# Editing a nanobody against a metal-binding protein

The target is a metal-binding protein from the FCB group, or possibly one domain of it.

Target sequence: MTDGQRGRHRSSDKEGKRTIARLMSIPGVTAVVIGRSYGGKSLGRNRAVGDFKLQAKVRGGLKGVLQTSKGIQEIFIQVGEGAEEVARAIRDKF

Starting nanobody, numbered sequentially along the chain: EVQLLESGGGEVQPGGSLRLSCAASGFTFSDAYMSWYRQAPGKQREWVSTILNNGNTFYAESVKGRFTISRDNAKNTLYLQMSSLRAEDTAVYYCAKARRDGGVIDLDEFDYWGQGTLVTVKP

Predicted complex (target, then binder):
């Protein structure tokens, strides 16, 4: 139960939900974890809601940032195997 | 039914250490994403740390380098090792089972939480 949650940035934007679904569709991705949100921040002046930027490989997956209507949101992509192939797919498609 | 029972809280001097435990039942613990939250008097509940089923860990900036989340799937137990404790760490700490929506997990949402264990860092 998630009573009392306020002011959080979630993947509620339609554009953000589509981006998360695309990430989940990549072979090798086993989960997408929506982390901390940063209100009022932007990936850049030419970035739209739903834009995603891959930042780093991490243990068990990848880390990136999603542009939301209220700011930016950390995204962790859990990968079973083939993290470099997943990273390449992200760079090609996003 | 899901049950989460936190323990290990207490009073500690600044710079001290505590280890919190959370006994879990009522779900397949090894598949779950587990989190710690805390709530100080007069403040909103704040995310502290999350551990995924594959062992990946995530920490709030305020606790990075001082707290370590871990799990023992054989004992269905979640841990939080706290060190270098400060007065601002004083809070009730809650164990939580993260909400999963298919393969998507939101660290700011959870399905279940325990009753909490109080950590007091003396001034």
């Amino acid at each position: 139960m998630t009573d009392g949650q306020r002011g959080r940035h979630r993947s509620s934007d339609k554009e953000g939900k589509r981006t998360i679904a695309r990430l989940m569709s990549i072979p090798g991705v086993t989960a997408v974890v929506i982390g901390r949100s940063y209100g009022g921040k932007s990936l850049g002046r030419n970035r739209a809601v739903g834009d995603f930027k891959l930042q780093a490989k991490v243990r068990g997956g990848l880390k990136g940032v999603l542009q939301t209507s209220k700011g930016i949101q950390e995204i962790f992509i859990q990968v079973g195997e083939g993290a470099e192939e997943v990273a390449r797919a992200i760079r090609d498609k996003f | 039914e899901v049950q989460l029972l936190e323990s290990g809280g207490g009073e500690v001097q600044p710079g001290g250490s505590l280890r919190l435990s959370c006994a879990a039942s009522g779900f397949t613990f090894s598949d779950a994403y587990m989190s710690w939250y805390r709530q100080a008097p007069g403040k909103q509940r704040e995310w502290v740390s999350t551990i995924l089923n594959n062992g990946n860990t995530f920490y709030a900036e305020s606790v990075k380098g001082r707290f370590t989340i871990s799990r023992d799937n054989a004992k269905n137990t979640l841990y939080l090792q706290m060190s270098s404790l400060r007065a601002e760490d004083t809070a009730v700490y809650y164990c939580a089972k993260a909400r999963r929506d298919g393969g998507v997990i939101d660290l700011d949402e959870f399905d279940y939480w325990g009753q909490g264990t109080l950590v007091t860092v003396k001034p």

Every structure and binding effect here is computed, so each is at best a reasonable guess and none has been measured.

1. The mutant Y33F, in CDR1, leaves predicted affinity about the same. The binder's Y33 hydrogen-bonds to target Q78, while phenylalanine, lacking the hydroxyl, rests against target A31. A polar contact seems to be traded evenly for a nonpolar one, and the starting design remains the current lead.

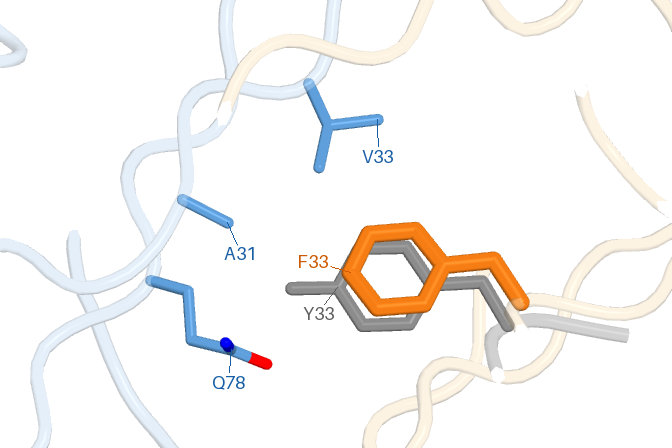
Y33F beside target A31, V33 and Q78, with the old side chain gray, the new one orange and target residues blue. These views use one predicted model apiece and draw its polar contacts as dashes; a bond that most other predictions lack is treated as absent in the text.

2. With Y33R at the same position, predicted affinity is lower. The tyrosine's bond to target Q78 gives way to an arginine that cannot be placed reliably. A long, charged side chain may be a poor match for nonpolar target A31 and V33.

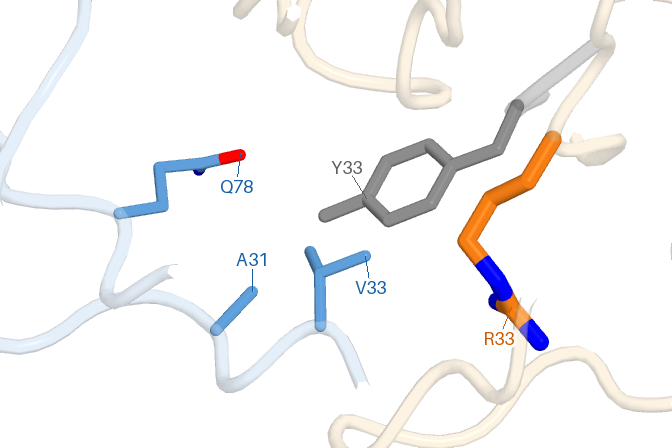
Y33R with target A31, V33 and Q78.

3. This mutant pairs N56Y in CDR2 with I105V in CDR3, and the modelled interface improves. Binder N56 hydrogen-bonds to the backbone of target R59, whereas Y56 lies against target V58 and F76, plausibly burying more hydrophobic surface. Binder V105 loses isoleucine's contact with target V33 but keeps the backbone bonds to target V32 and I34. This comparison cannot divide the credit, and both edits enter the current lead.

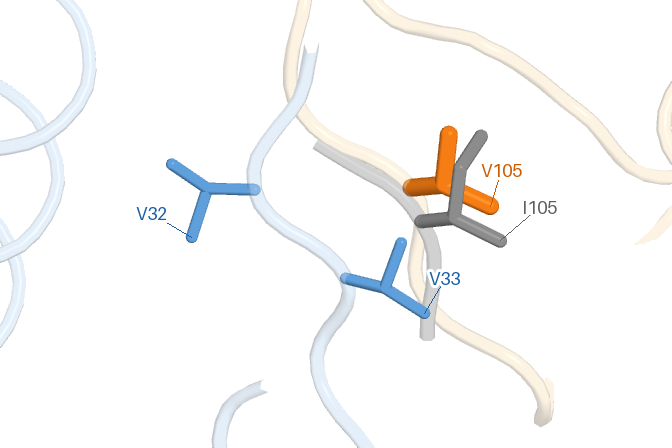
I105V with target V32 and V33.

4. D108Y, in CDR3, makes no clear difference to predicted affinity. The aspartate forms a salt bridge with target R8, and the tyrosine instead leans on target G35 and R36. The new packing may just repay the lost charge pair. The edit is not kept.

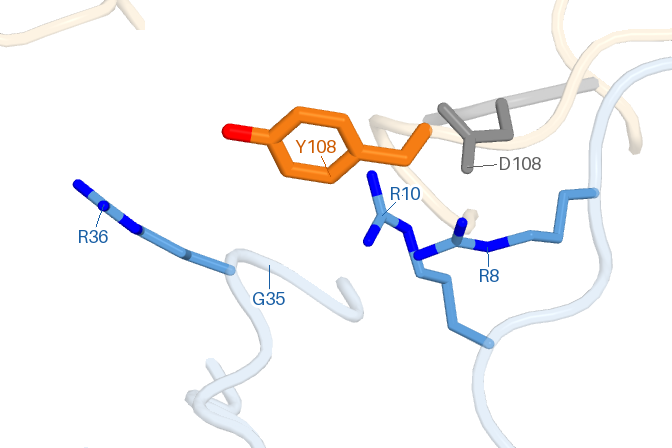
D108Y with target R8, R10, G35 and R36.

5. Combining N53T in CDR2 with L107E in CDR3 gives a far poorer predicted binder. In the current lead, N53 hydrogen-bonds to target Q78, while L107 covers target V33 and G35 and pairs its backbone with target I34. Neither replacement has a dependable position. Burying a charge on that nonpolar strand is a likely cost, though the edit at 53 may also contribute.

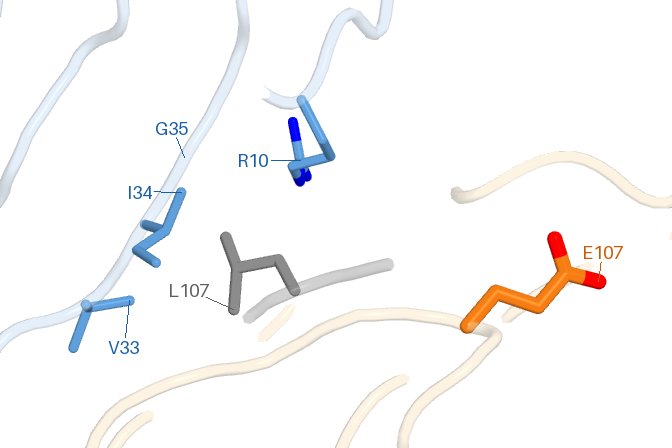
L107E laid onto the earlier design's pose, with target R10, V33, I34 and G35.

6. After G103I in CDR3, predicted affinity falls sharply. The glycine makes a backbone hydrogen bond with target V32, and the isoleucine's placement is uncertain. Glycine fits tight spaces and adopts backbone angles that a branched residue cannot, and either property could matter here.

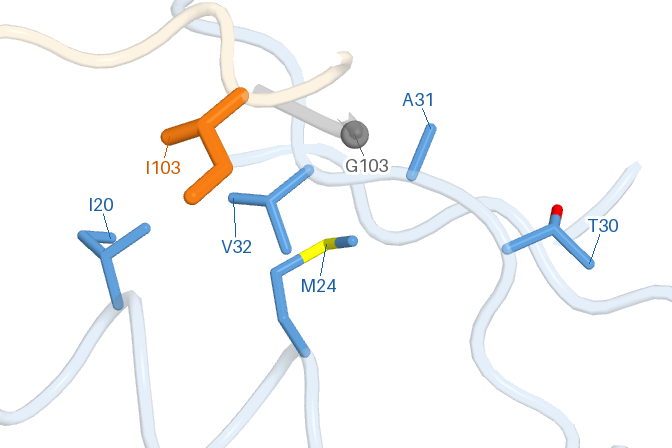
G103I with target I20, M24, T30, A31 and V32.

7. The CDR2 edit N54Y is disfavored by the calculation. Asparagine only grazes target G60, F76 and Q78, while tyrosine presses against target G60 and Q78 and bonds to the backbone of target R59. These added contacts do not explain the result, but the binder also shifts, perhaps to make room for the ring.

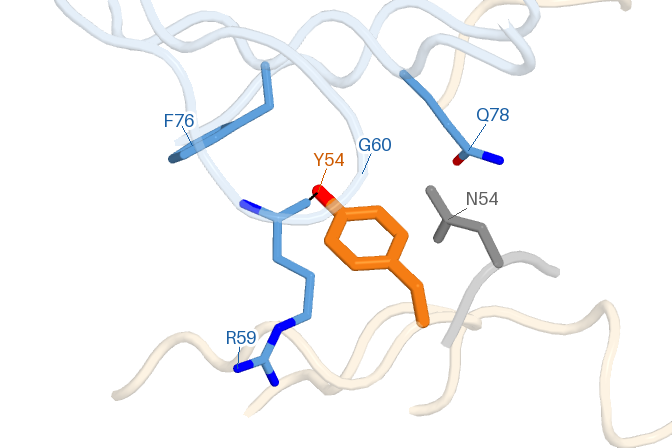
N54Y with target R59, G60, F76 and Q78.

8. With V105L in CDR3, the modelled interface deteriorates badly. The valine's backbone bonds to target V32 and I34, but no trustworthy arrangement emerges for leucine. Valine and the original isoleucine both branch at the beta carbon, which favors an extended strand. Leucine branches farther out and may support this pairing less well.

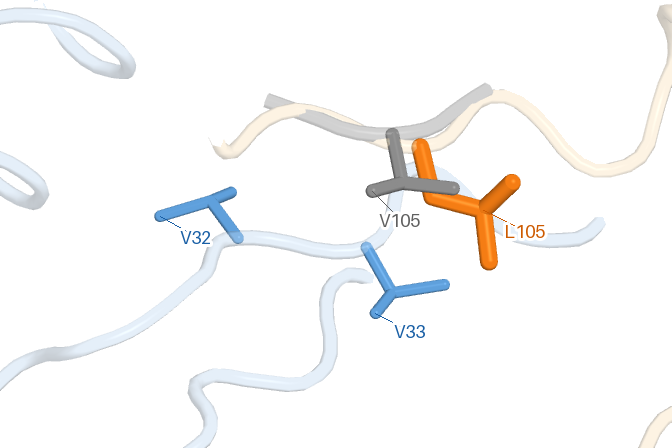
V105L with target V32 and V33.

9. Y33F is tried again, now alongside Y56 and V105, and predicted affinity rises. Here the tyrosine touches target V33 and bonds to target Q78, while phenylalanine sits against both target A31 and V33. The earlier edits may have seated the binder so that a purely nonpolar ring fits better, which shows why a neutral edit can be worth retesting. F33 joins the current lead.

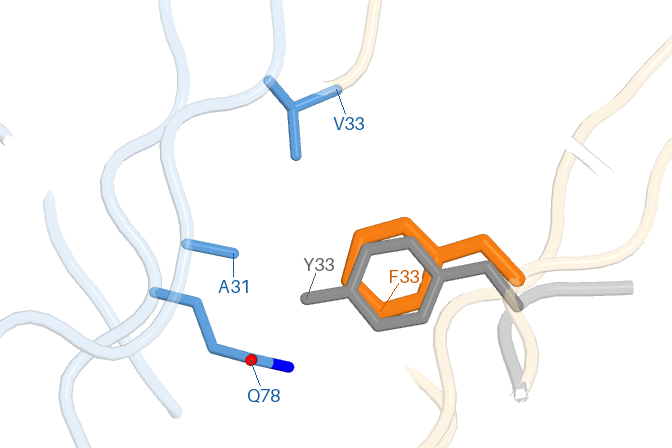
Y33F in the Y56 and V105 background, with target A31, V33 and Q78.

10. The CDR2 mutant Y56S is a poorer predicted binder. Serine gives up the ring's contacts with target V58 and F76 and only brushes target R59 and G60. The binder shifts, moving its L52 from target F76 to Q78, parting its D106 from target R10, and bringing its K64 near the like-charged target K63. The ring may therefore help position its neighbors.

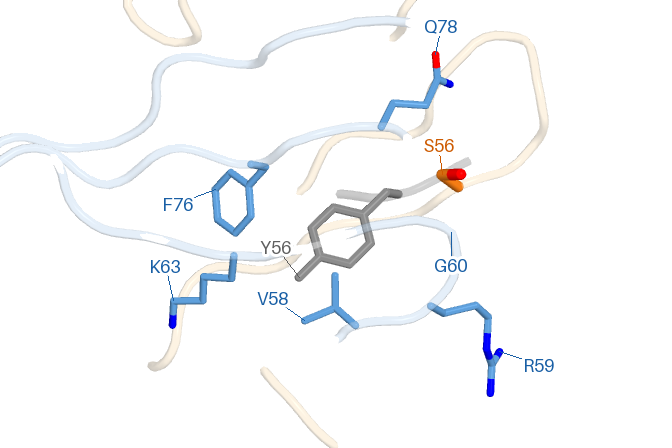
Y56S with target V58, R59, G60, K63, F76 and Q78.

11. When Y56G is combined with G102R in CDR3, predicted affinity falls. Glycine cannot cover target V58 and F76, and binder L52 leaves target V33 and F76. New contacts, from binder F33 and L52 to target Q78 and from binder F58 to target V58, apparently do not compensate. Binder position 102 hardly reaches target M24 before or after, so the missing ring is the likelier cause, though the edits are not separated.

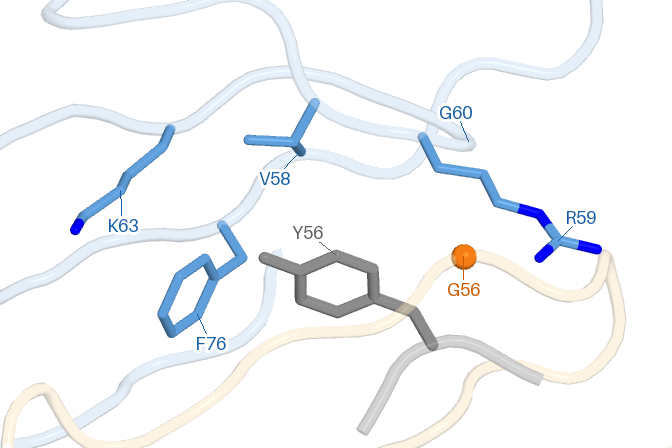
Y56G with target V58, R59, G60, K63 and F76.

12. D106G, in CDR3, is strongly disfavored by the calculation. Aspartate lies against target R10 and I34, while glycine retains only a faint contact with the latter. The binder moves, and its W47 and T50 find new contacts, but its L52 loses target V33 and F76 and its N53 loses the bond to target Q78. Removing an acid beside an arginine and loosening the loop could both contribute.

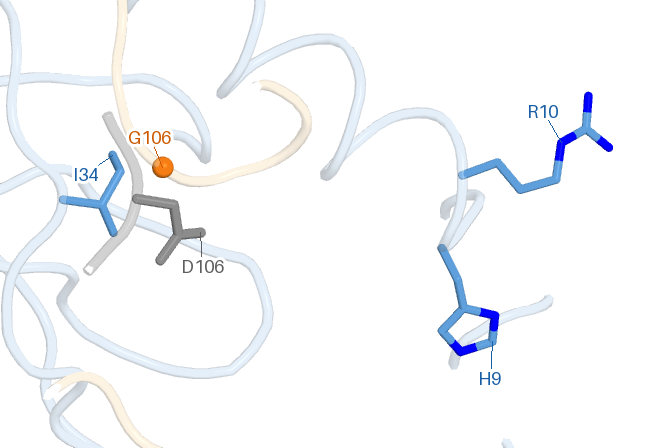
D106G with target H9, R10 and I34.

13. For F58V in CDR2 together with D111E in CDR3, predicted affinity is lower. Binder F58 reaches target V33 and F76, whereas the shorter valine makes no lasting contact, and binder D106 also loses target R10. Neither acid at binder position 111 engages the target steadily, which points to the lost ring without proving it responsible.

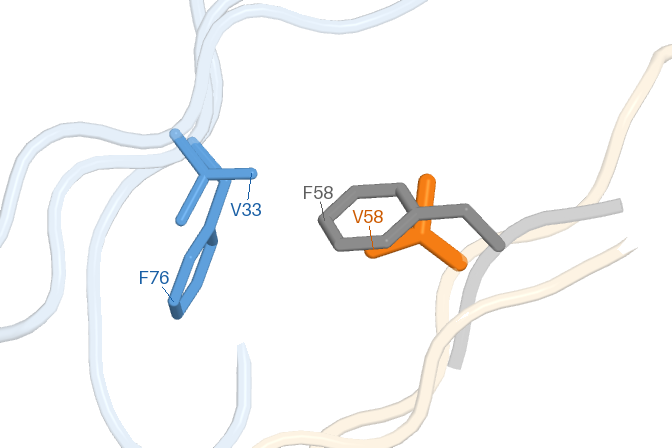
F58V with target V33 and F76.

14. This mutant carries Y59E in CDR2 and R99E in CDR3, and the modelled interface deteriorates. Binder Y59 skims target R36, and binder R99 rests against target R6 despite their like charges. Acids might seem natural partners for those arginines, yet neither glutamate makes a steady contact. Binder V104 gains target M24 while binder D106 loses target R10. Opposite charge seems of little use without the geometry to pair it.

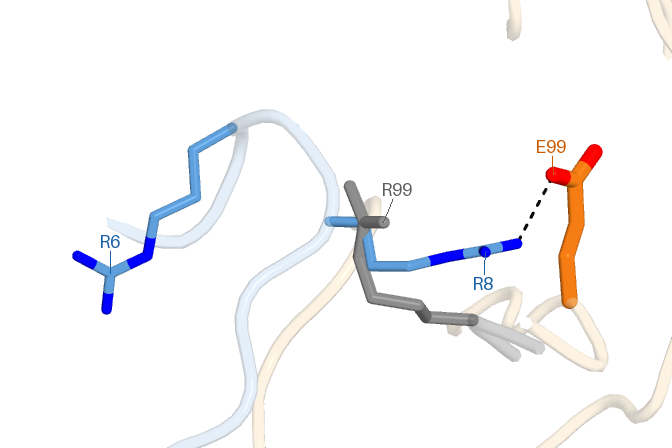
R99E with target R6 and R8.

15. Y56N restores the original asparagine, and predicted affinity falls. The contacts with target V58 and F76 give way to a light touch on target G60. Binder L52 loses target F76, although binder V105 gains target V33. Because only position 56 changes, this reversal shows that the tyrosine makes its own contribution to the current lead.

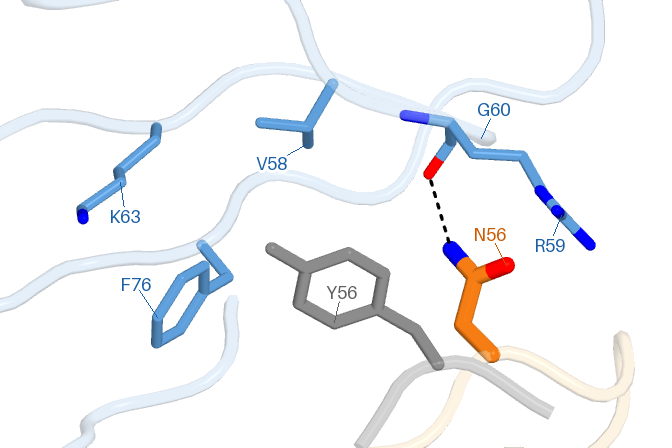
Y56N with target V58, R59, G60, K63 and F76.

16. Y56L yields a poorer predicted binder than the current lead. Leucine keeps contact with target F76 but meets target R59 in place of V58, and binder D106 loses target R10. Being hydrophobic appears insufficient here, and tyrosine's broad, flat ring may be what spans the patch.

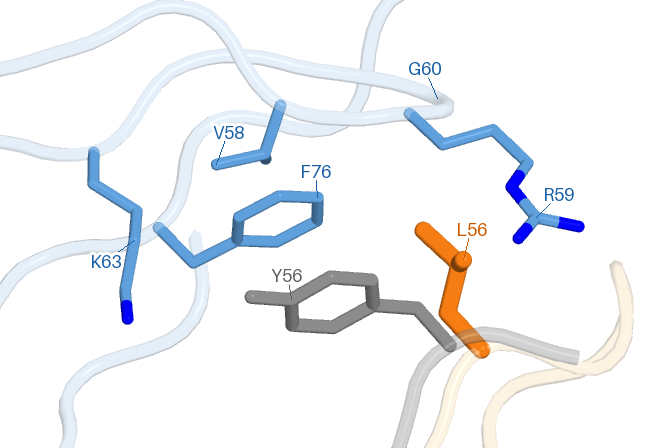
Y56L with target V58, R59, G60, K63 and F76.

17. Y56N paired with D106R is disfavored by the calculation. The binder shifts, its N56 bonds to the backbone of target R59 and G60 instead of covering V58 and F76, and its L52 loses target F76. Binder R106 keeps target I34 but loses R10, plausibly through repulsion. Binder R99 also nears the like-charged target R8, while binder V104 gains target M24. Since Y56N is unfavorable alone, the arginine's share is unclear.

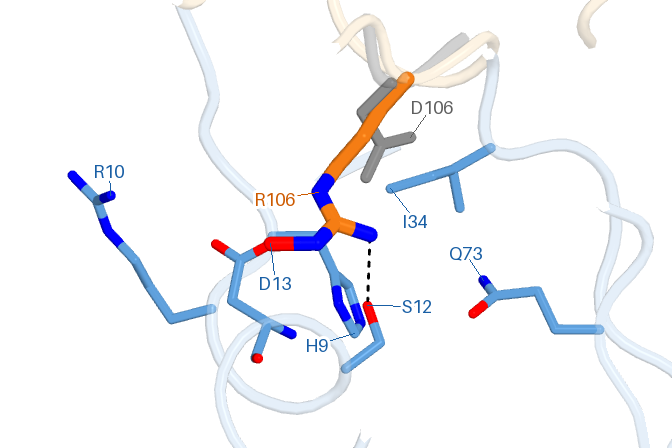
D106R with target H9, R10, S12, D13, I34 and Q73.

18. With D31S in CDR1, predicted affinity is higher. Neither aspartate nor serine holds a contact with the target, so local contacts do not explain the gain. The binder does shift, adding a backbone bond from its G103 to target T30 and bringing its V104 against target M24. The benefit may be indirect, through the seating of CDR3, and the edit is kept.

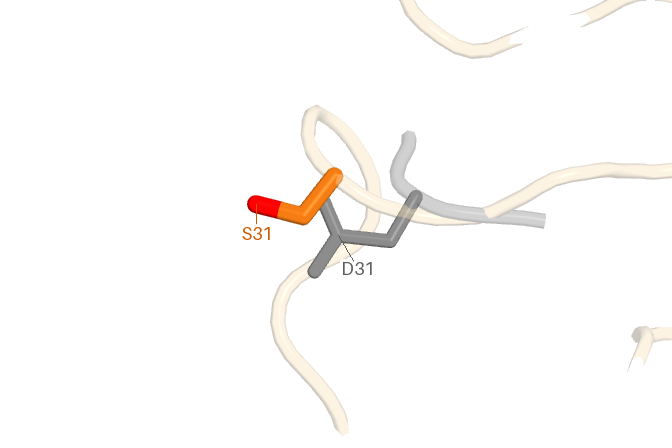
D31S, with no target residue near enough to draw.

The best design overall carries D31S, Y33F, N56Y and I105V. Its predicted affinity is far higher than the starting design's, though its interface is modelled with only moderate confidence.

Final sequence: EVQLLESGGGEVQPGGSLRLSCAASGFTFSSAFMSWYRQAPGKQREWVSTILNNGYTFYAESVKGRFTISRDNAKNTLYLQMSSLRAEDTAVYYCAKARRDGGVVDLDEFDYWGQGTLVTVKP

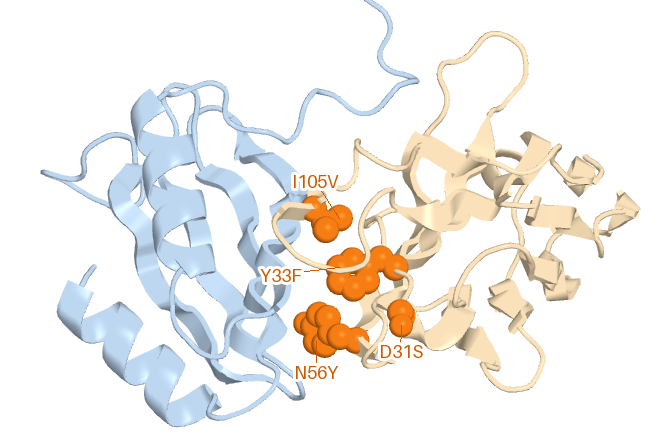
The final complex, with the target pale blue, the binder pale orange and side chains that differ from the start as orange spheres.

The predictions favor a binder whose CDR3 runs along the target's strand, with binder G103, V105 and L107 making backbone bonds to target T30, V32 and I34. The preferred residues are glycine at 103, a beta-branched side chain at 105 and probably a nonpolar one at 107. Binder V104 adds hydrophobic contact with target I20, M24 and I34. Acids suit the places where they reach an arginine: in the final model, binder D106 and E109 pair with target R10, and binder E61 with target R36.

Beside that strand, the calculation favors aromatic rings, with binder F33 on target A31, binder Y56 across target V58 and F76, and binder F58 joining L52 on target F76. The binder's small, polar N53 and N54 supply hydrogen bonds to target Q78, and serine is preferred to aspartate at binder position 31.

The edits to avoid, by these predictions, are bulky side chains at binder positions 54 and 103, arginine at 33, leucine at 105, glycine at 106, and smaller replacements for tyrosine at 56. Evidence from paired edits also cautions against removing the ring at 58 or placing a charge at 107.